# Mutating a nanobody against the ATP synthase epsilon chain

The starting design was a 119-residue nanobody (VHH), and its target was the ATP synthase epsilon chain of a Myxococcales bacterium. Modelling could not place this binder on the target with confidence, so it began with no dependable contacts. Every structure and every effect on binding described here was computed, not measured.

Target sequence: MKMHLEVVTPEGSKVSTQVADLIAPGAVGELGILPSHIPVLTVLDIGKLSYQSIDSSEEQHLAVAGGFLEVDNDRLIVITESAEFAAEIDVERAEQARQSSEEELKTLESGSTQFDRRARSLKRAEVRLAVAKHAG

Starting binder: QVKLEESGGGLVQAGRSLRLSCAASEHTDGIYAVGWFRQAPGKERESVAVIVLLLDYKSYADSVKGRFTISRDNAKKTLYLQMNSLKPEDTAVYYCAAFSKYSAEFDSWGQGTQVTVSS

Here is the predicted structure of the unmutated complex.
Amino acid sequence: MKMHLEVVTPEGSKVSTQVADLIAPGAVGELGILPSHIPVLTVLDIGKLSYQSIDSSEEQHLAVAGGFLEVDNDRLIVITESAEFAAEIDVERAEQARQSSEEELKTLESGSTQFDRRARSLKRAEVRLAVAKHAG
Amino acid sequence: QVKLEESGGGLVQAGRSLRLSCAASEHTDGIYAVGWFRQAPGKERESVAVIVLLLDYKSYADSVKGRFTISRDNAKKTLYLQMNSLKPEDTAVYYCAAFSKYSAEFDSWGQGTQVTVSS
């Protein structure tokens, strides 16, 4: 009744633990993974990654900056550019990033590369703020 | 829309090696992963090896781990599959494929190249 979760970033392994479940921000919606899940390799959006560790009564939450999820034989590998636990998030900097991105988007042409880049920055900041609320 | 063209297939004796190539067009924006798949007669297409472009993360089917190596050359927009210690069970049409961020699946495929491994 367990799976092994590894979350890997360019800086190395962020999470390596046994989990009962994983909820991941899939490209087309939330993706829930339980033991004995069929094999899947899919893209992740910018969003909240959540899991229930076997060794803890508390659900864990990370802000992830997109990436990939591979599921095979109860092994879960998340590959992401950035992963932050709720307590690691600098709320003031995330709020400043949110406001700055909102202002820049007002002057950028919808559908342009610059607009898309700023829209992703806004989403990242919003997700980081939402995840940070889990820090208690 | 990316266009993919495989080459390098052929007839080879078991235990020998073969290298497949896949050339991609210049329309590669929005691709998050590239890989090789294969389909033997009467069987479903199966994943062989995939590179997730973020961190160059490589995933292999259990049946080919230690024998096959996926790699790519970004300057040439070319994907490779080095196939060592080939077995008759590796006989299949091999396809190069690209994973689109928009469809969230492998949605671009080459025409395939035949690999036949004789005893």

Residues are numbered sequentially along each chain, without an antibody numbering scheme. Each design was made from, and compared with, the best one so far, called the parent.

## Design 1: Y32F, A33Y and Y57V

These mutations removed the hydroxyl of the binder's Tyr32 and enlarged Ala33, both in CDR1, and shrank Tyr57 in CDR2. None of the three had known contacts. Adding them was predicted to weaken binding, and they were dropped. The binder's position remained uncertain, and no single mutation could be blamed.

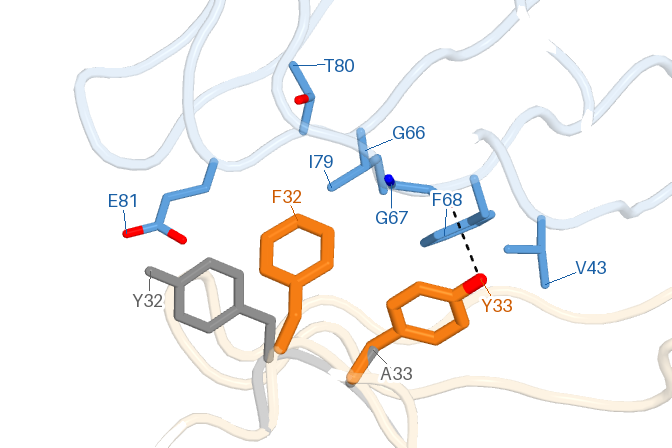
Y32F and A33Y near target Phe68, Ile79 and Glu81, with old side chains in gray, new ones in orange and target residues in blue. Only one of the repeated predictions is pictured each time, with dashes for its possible hydrogen bonds; some don't hold up in repeat predictions, and the text doesn't count them.

## Design 2: G30S

G30S put a small polar side chain on the binder's Gly30, a CDR1 residue with no established partner. The computed call was neutral, and the parent was retained. Serine usually restricts a loop more than glycine does, but no reliable pose emerged to show any consequence.

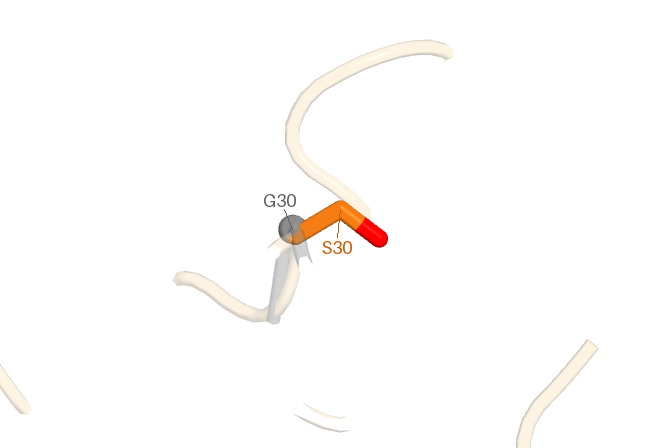
G30S, with no target residue near enough to be drawn.

## Design 3: L55G

L55G stripped the hydrophobic side chain from Leu55 in the binder's CDR2, whose contacts were also unknown. This was predicted to loosen the parent's grip, and leucine stayed. Lost nonpolar surface or a floppier loop might have been responsible, though the complex was too uncertain to tell.

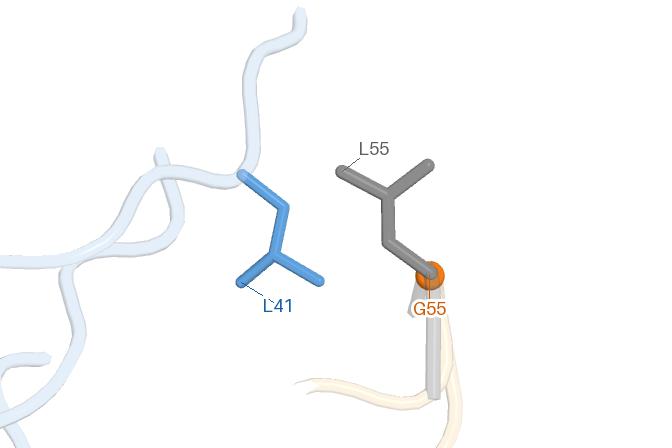
L55G, shown with target Leu41.

## Design 4: Y57G

Y57G removed the whole side chain of the binder's Tyr57, still without a known partner in CDR2. The resulting binder underperformed the parent in the prediction and was set aside. Again there was no trustworthy pose, although the result hinted that the tyrosine was useful.

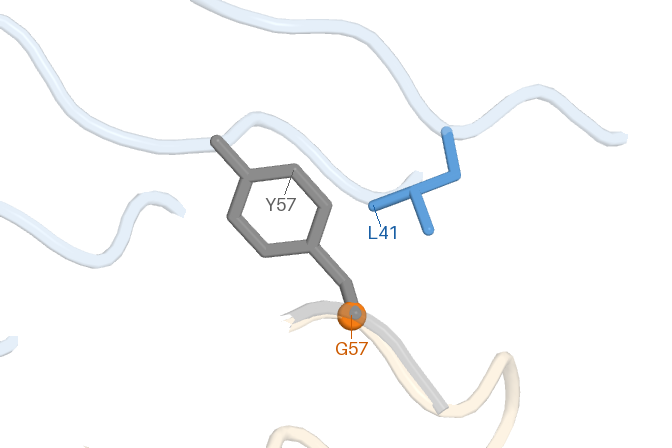
Y57G, shown with target Leu41.

## Design 5: L54F, S59Y and F99R

Aromatic rings replaced the binder's Leu54 and Ser59 in CDR2, and arginine replaced Phe99 in CDR3. None of the old residues had defined contacts. Adding the three was predicted to make binding far tighter, and this design became the parent.

The binder now took up a confident pose. Its Phe54 lay against target Pro10, Ile79, Thr80 and Glu81, and its Tyr59 against target Leu41 and Glu70. Arg99 stretched along target Val43 and Phe68 and hydrogen-bonded to the backbone of Leu44 and Gly67, despite the like charge of target Arg120 nearby. The rings plausibly covered exposed nonpolar surface, while arginine combined a greasy stem with a polar tip. Their separate contributions could not be untangled.

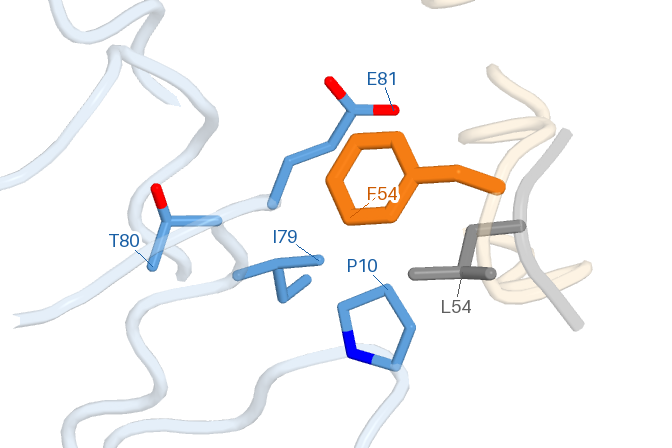
L54F among target Pro10, Ile79, Thr80 and Glu81.

## Design 6: Y59R

Y59R placed a positive charge in CDR2 where the binder's Tyr59 had touched target Leu41 and Glu70. The computed verdict was strongly unfavorable, so tyrosine was kept.

Arg59 reached both of those residues and even formed a salt bridge with Glu70. Meanwhile, the binder's Tyr32 shifted its hydrogen bonding from the backbone of target Ala65 to that of Gly66 and Gly67. The salt bridge may not have repaid the cost of desolvating the charges and losing tyrosine's particular fit.

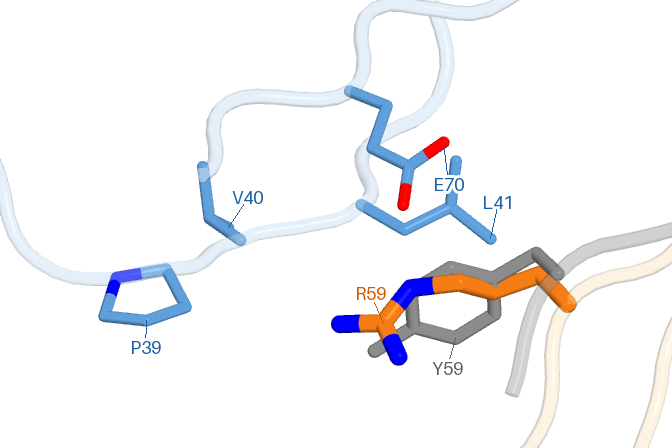
Y59R beside target Pro39, Val40, Leu41 and Glu70.

## Design 7: Y59F

Y59F removed only the hydroxyl from the binder's Tyr59, keeping the ring that had rested on target Leu41 and Glu70. Grafting it onto the parent greatly loosened the modelled grip, and it was discarded. The binder could no longer be placed reliably. Taken with Y59R, this suggested that the site needed both the ring and its polar tip, though the parent's contacts did not reveal why the hydroxyl mattered so much.

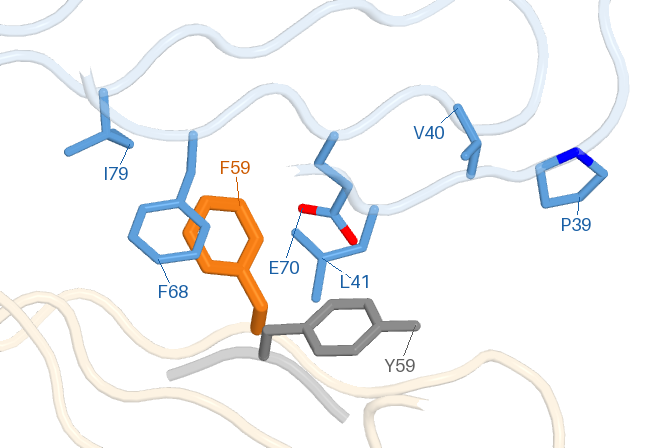
Y59F near target Pro39, Val40, Leu41 and Glu70.

## Design 8: L55I

L55I moved a branch in the side chain of the binder's Leu55, which had touched target Val8, Thr9 and Ile79. The binder bearing it was predicted to perform like the parent, which stayed in place. Ile55 kept the Ile79 contact and traded the other two for Pro10, apparently exchanging one hydrophobic fit for an equivalent one.

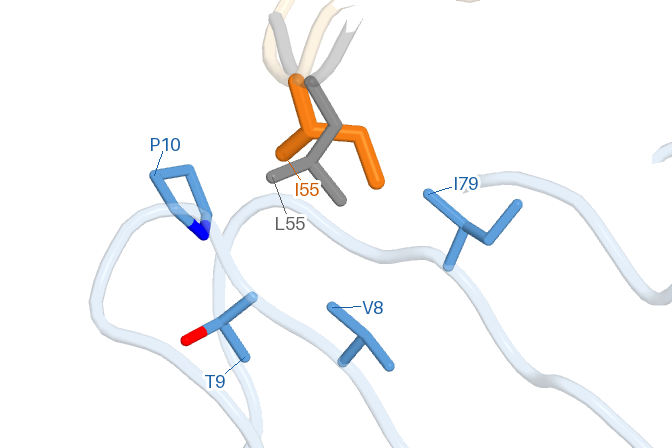
L55I next to target Val8, Thr9, Pro10 and Ile79.

## Design 9: Y102D

Y102D introduced an acid into the binder's CDR3. Tyr102 had leaned on target Arg117 and used its backbone to hydrogen-bond with Arg120, both helix residues. The mutation was expected to make binding far weaker and was not kept. No dependable pose remained. Although aspartate complements arginine in charge, its short side chain probably could not replace the broad surface of a ring.

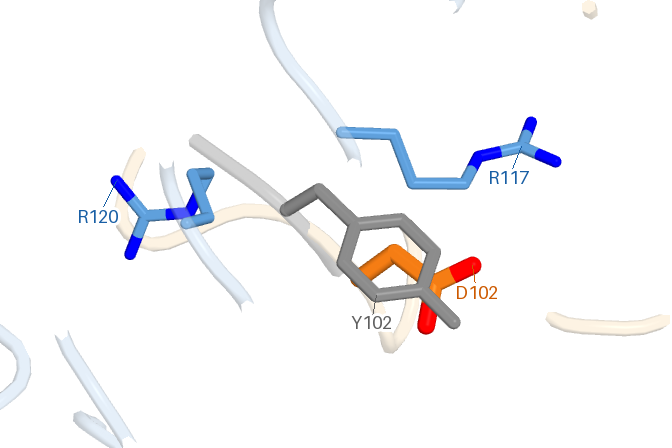
Y102D with target Arg117 and Arg120.

## Design 10: Y57D, Y59F and Y102Q

Three binder tyrosines changed together. Tyr57 had hydrogen-bonded to target Glu70 and touched Ile79, Tyr59 had contacted Leu41 and Glu70, and Tyr102 had met Arg117 and Arg120. The computed call was strongly unfavorable, and all three tyrosines stayed.

The pose became uncertain. Asp57 might have repelled target Glu70, and Gln102 lacked a ring. However, Y59F alone had already caused a large predicted loss, so little could be concluded about the other two.

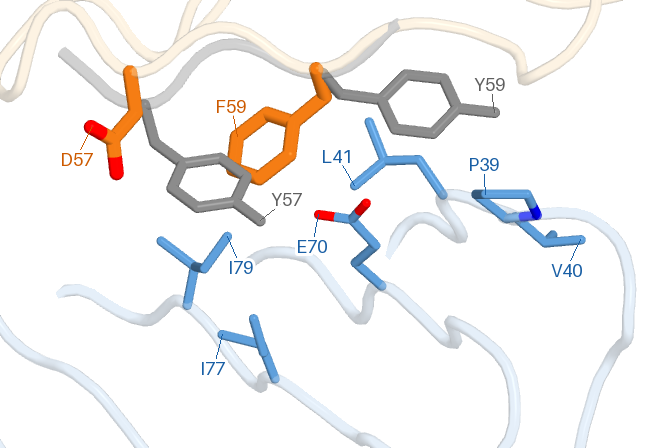
Y59F and Y57D near target Leu41, Glu70, Ile77 and Ile79.

## Design 11: V52I

V52I added one carbon to the binder's Val52, a CDR2 residue nestled against target Phe68 and Ile79. This improved the predicted grip, and the design became the new parent. Ile52 touched the same two strand residues, so it probably filled the space between them more completely while keeping valine's branched shape.

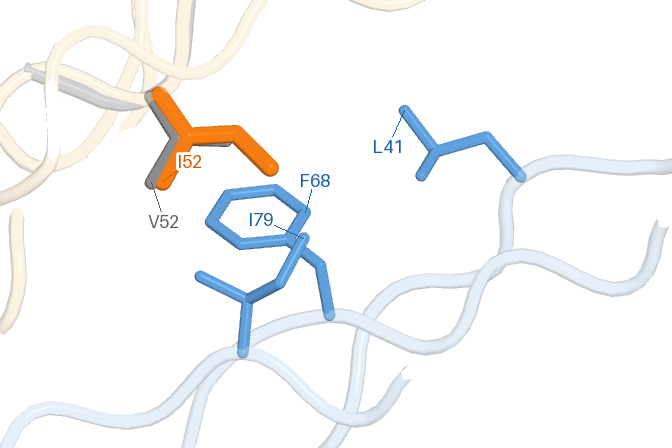
V52I with target Leu41, Phe68 and Ile79.

## Design 12: Y32H, L55F and E105I

This design altered all three CDRs. The binder's Tyr32 had hydrogen-bonded to the backbone of target Ala65 and contacted Phe68 and Glu81. Leu55 had lain along target Val8, Thr9, Pro10 and Ile79, while Glu105 had only grazed Ala27 and Val43.

The triple mutant fell far short of the parent in the prediction and was abandoned. It had no reliable placement. Phe55 may have been too bulky for a site that accepted leucine and isoleucine, but either accompanying mutation could have been responsible.

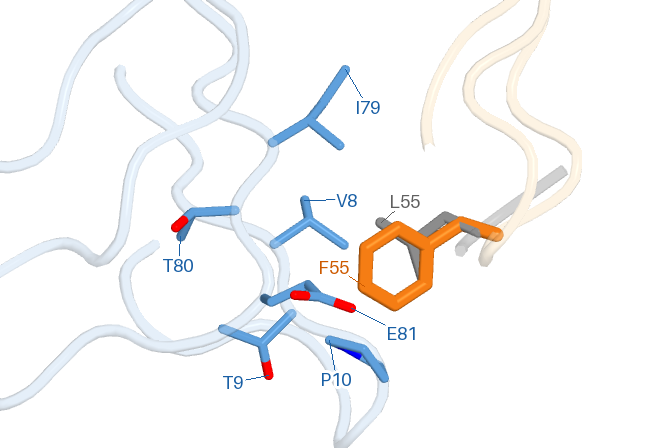
L55F near target Val8, Thr9, Pro10 and Ile79.

## Design 13: T28L

T28L made the binder's Thr28 larger and more hydrophobic, at a CDR1 position with no lasting target contact. It was expected to make no real difference to binding, and the parent was retained. Leu28 also stayed clear of the target, which probably explained the result. A salt bridge appeared elsewhere, between binder Lys101 and target Glu81, without evident benefit.

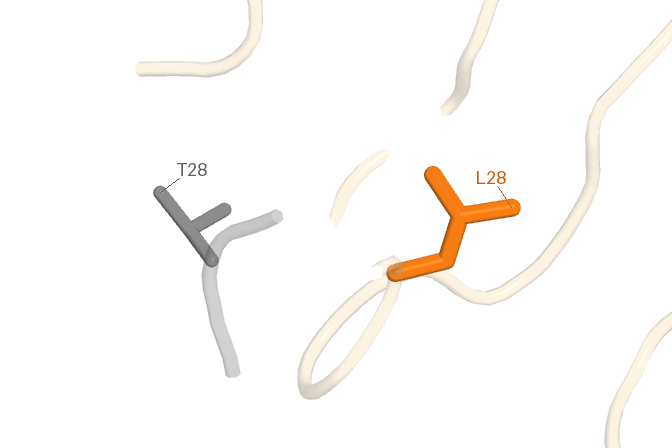
T28L, with no target residue within drawing range.

## Design 14: F54P, L55F and Y57Q

These mutations reshaped the binder's CDR2. Phe54 had covered target Pro10 and Ile79 through Glu81, Leu55 had touched Val8 through Pro10 as well as Ile79, and Tyr57 had engaged Glu70 and Ile79. The set was computed to be strongly unfavorable and was rejected.

No convincing pose survived. Two contacting rings had gone, and proline may have distorted the loop. L55F had now appeared in two large predicted losses, but never alone, so its own effect remained unknown.

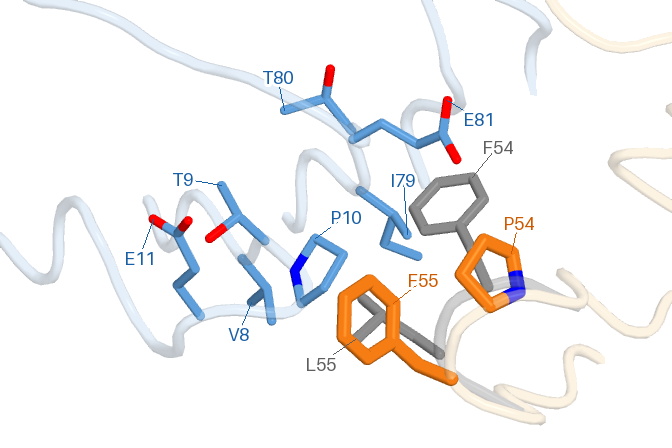
L55F and F54P near target Val8, Pro10, Ile79 and Glu81.

## Design 15: Y32M

Y32M put a flexible, nonpolar chain in CDR1 in place of the binder's Tyr32, which had touched target Phe68 and Glu81 and hydrogen-bonded to the Ala65 backbone. Grafting it onto the parent tightened the modelled grip, and it was carried forward.

Met32 contacted only Phe68, and the binder's Leu55 lost its contact with target Ile79. Those losses did not explain the improvement. Methionine may simply have fitted the face of Phe68 more comfortably than a rigid ring.

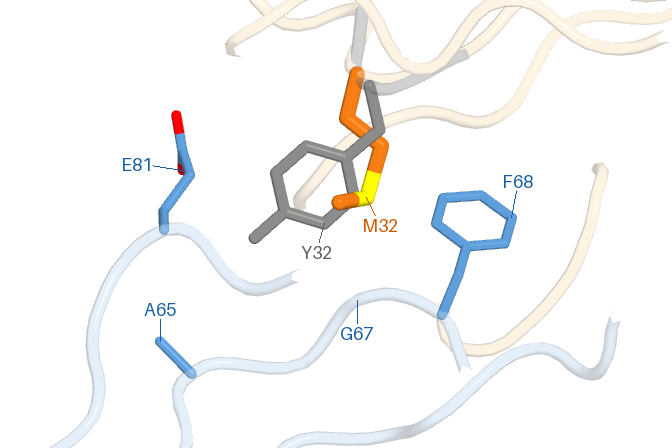
Y32M beside target Ala65, Gly67, Phe68 and Glu81.

## Design 16: M32H

M32H placed a polar ring at the same CDR1 position, where the binder's Met32 had rested on target Phe68. The binder bearing it was predicted to underperform the parent, so methionine stayed.

His32 left Phe68 and hydrogen-bonded to target Glu81, while binder Leu55 regained its contact with Ile79. As with tyrosine, an added hydrogen bond seemed to be worth less here than a good nonpolar fit against Phe68.

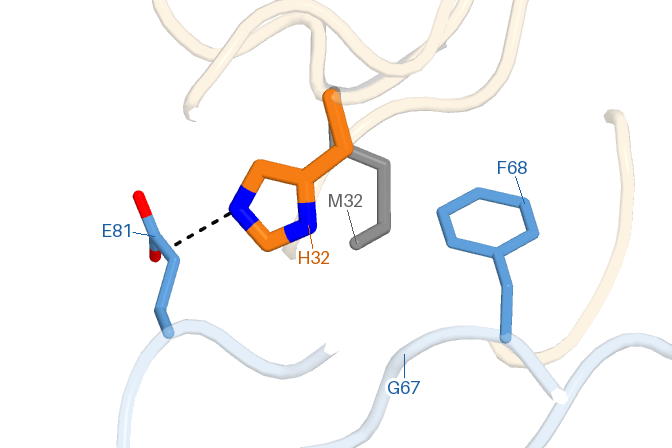
M32H with target Gly67, Phe68 and Glu81.

## The best design

Design 15 was the best overall, carrying Y32M, V52I, L54F, S59Y and F99R. It had a confident modelled interface and was predicted to bind far better than the starting design.

Its sequence: QVKLEESGGGLVQAGRSLRLSCAASEHTDGIMAVGWFRQAPGKERESVAVIILFLDYKYYADSVKGRFTISRDNAKKTLYLQMNSLKPEDTAVYYCAARSKYSAEFDSWGQGTQVTVSS

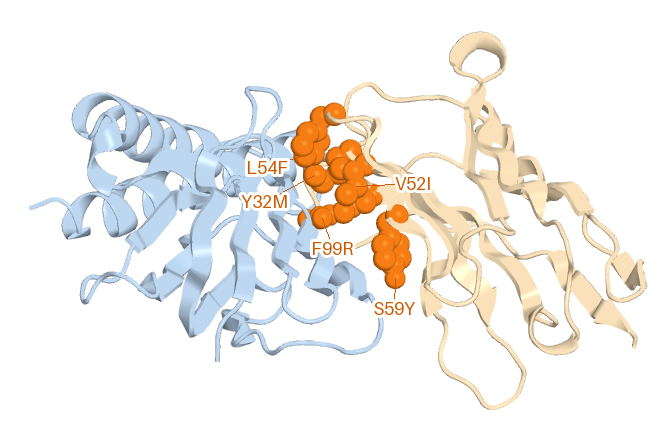
The whole complex, with the target in pale blue, the binder in pale orange and side chains that differ from the start as orange spheres.

## What this target wants from a binder

The predictions favored close nonpolar packing on the target's strands, especially Phe68, Ile79, Leu41 and Val43. Binder Met32, Ala33, Ile52, Arg99 and Phe106 gathered around Phe68, and single mutations supported methionine at 32 and isoleucine at 52. Beside target Pro10, the best design had an aromatic ring at binder position 54, while 55 accepted leucine or isoleucine.

Around this core, the predictions favored tyrosine at binder positions 57, 59 and 102. Tyr57 hydrogen-bonded to target Glu70, and Tyr102 lay against Arg117 and Arg120. In the best design, Tyr59 covered Val40 and Leu41 and hydrogen-bonded to the Pro39 backbone, a possible reason why phenylalanine could not replace it. Arg99 anchored CDR3 to the target backbone, although, like Phe54, it was never tested alone.

The predictions argued against trading Tyr59 or Tyr102 for a complementary charge, putting glycine at binder position 55 or 57, or giving up Met32's packing for a hydrogen bond. The mutations at binder positions 28 and 30, away from the target, offered no predicted gain.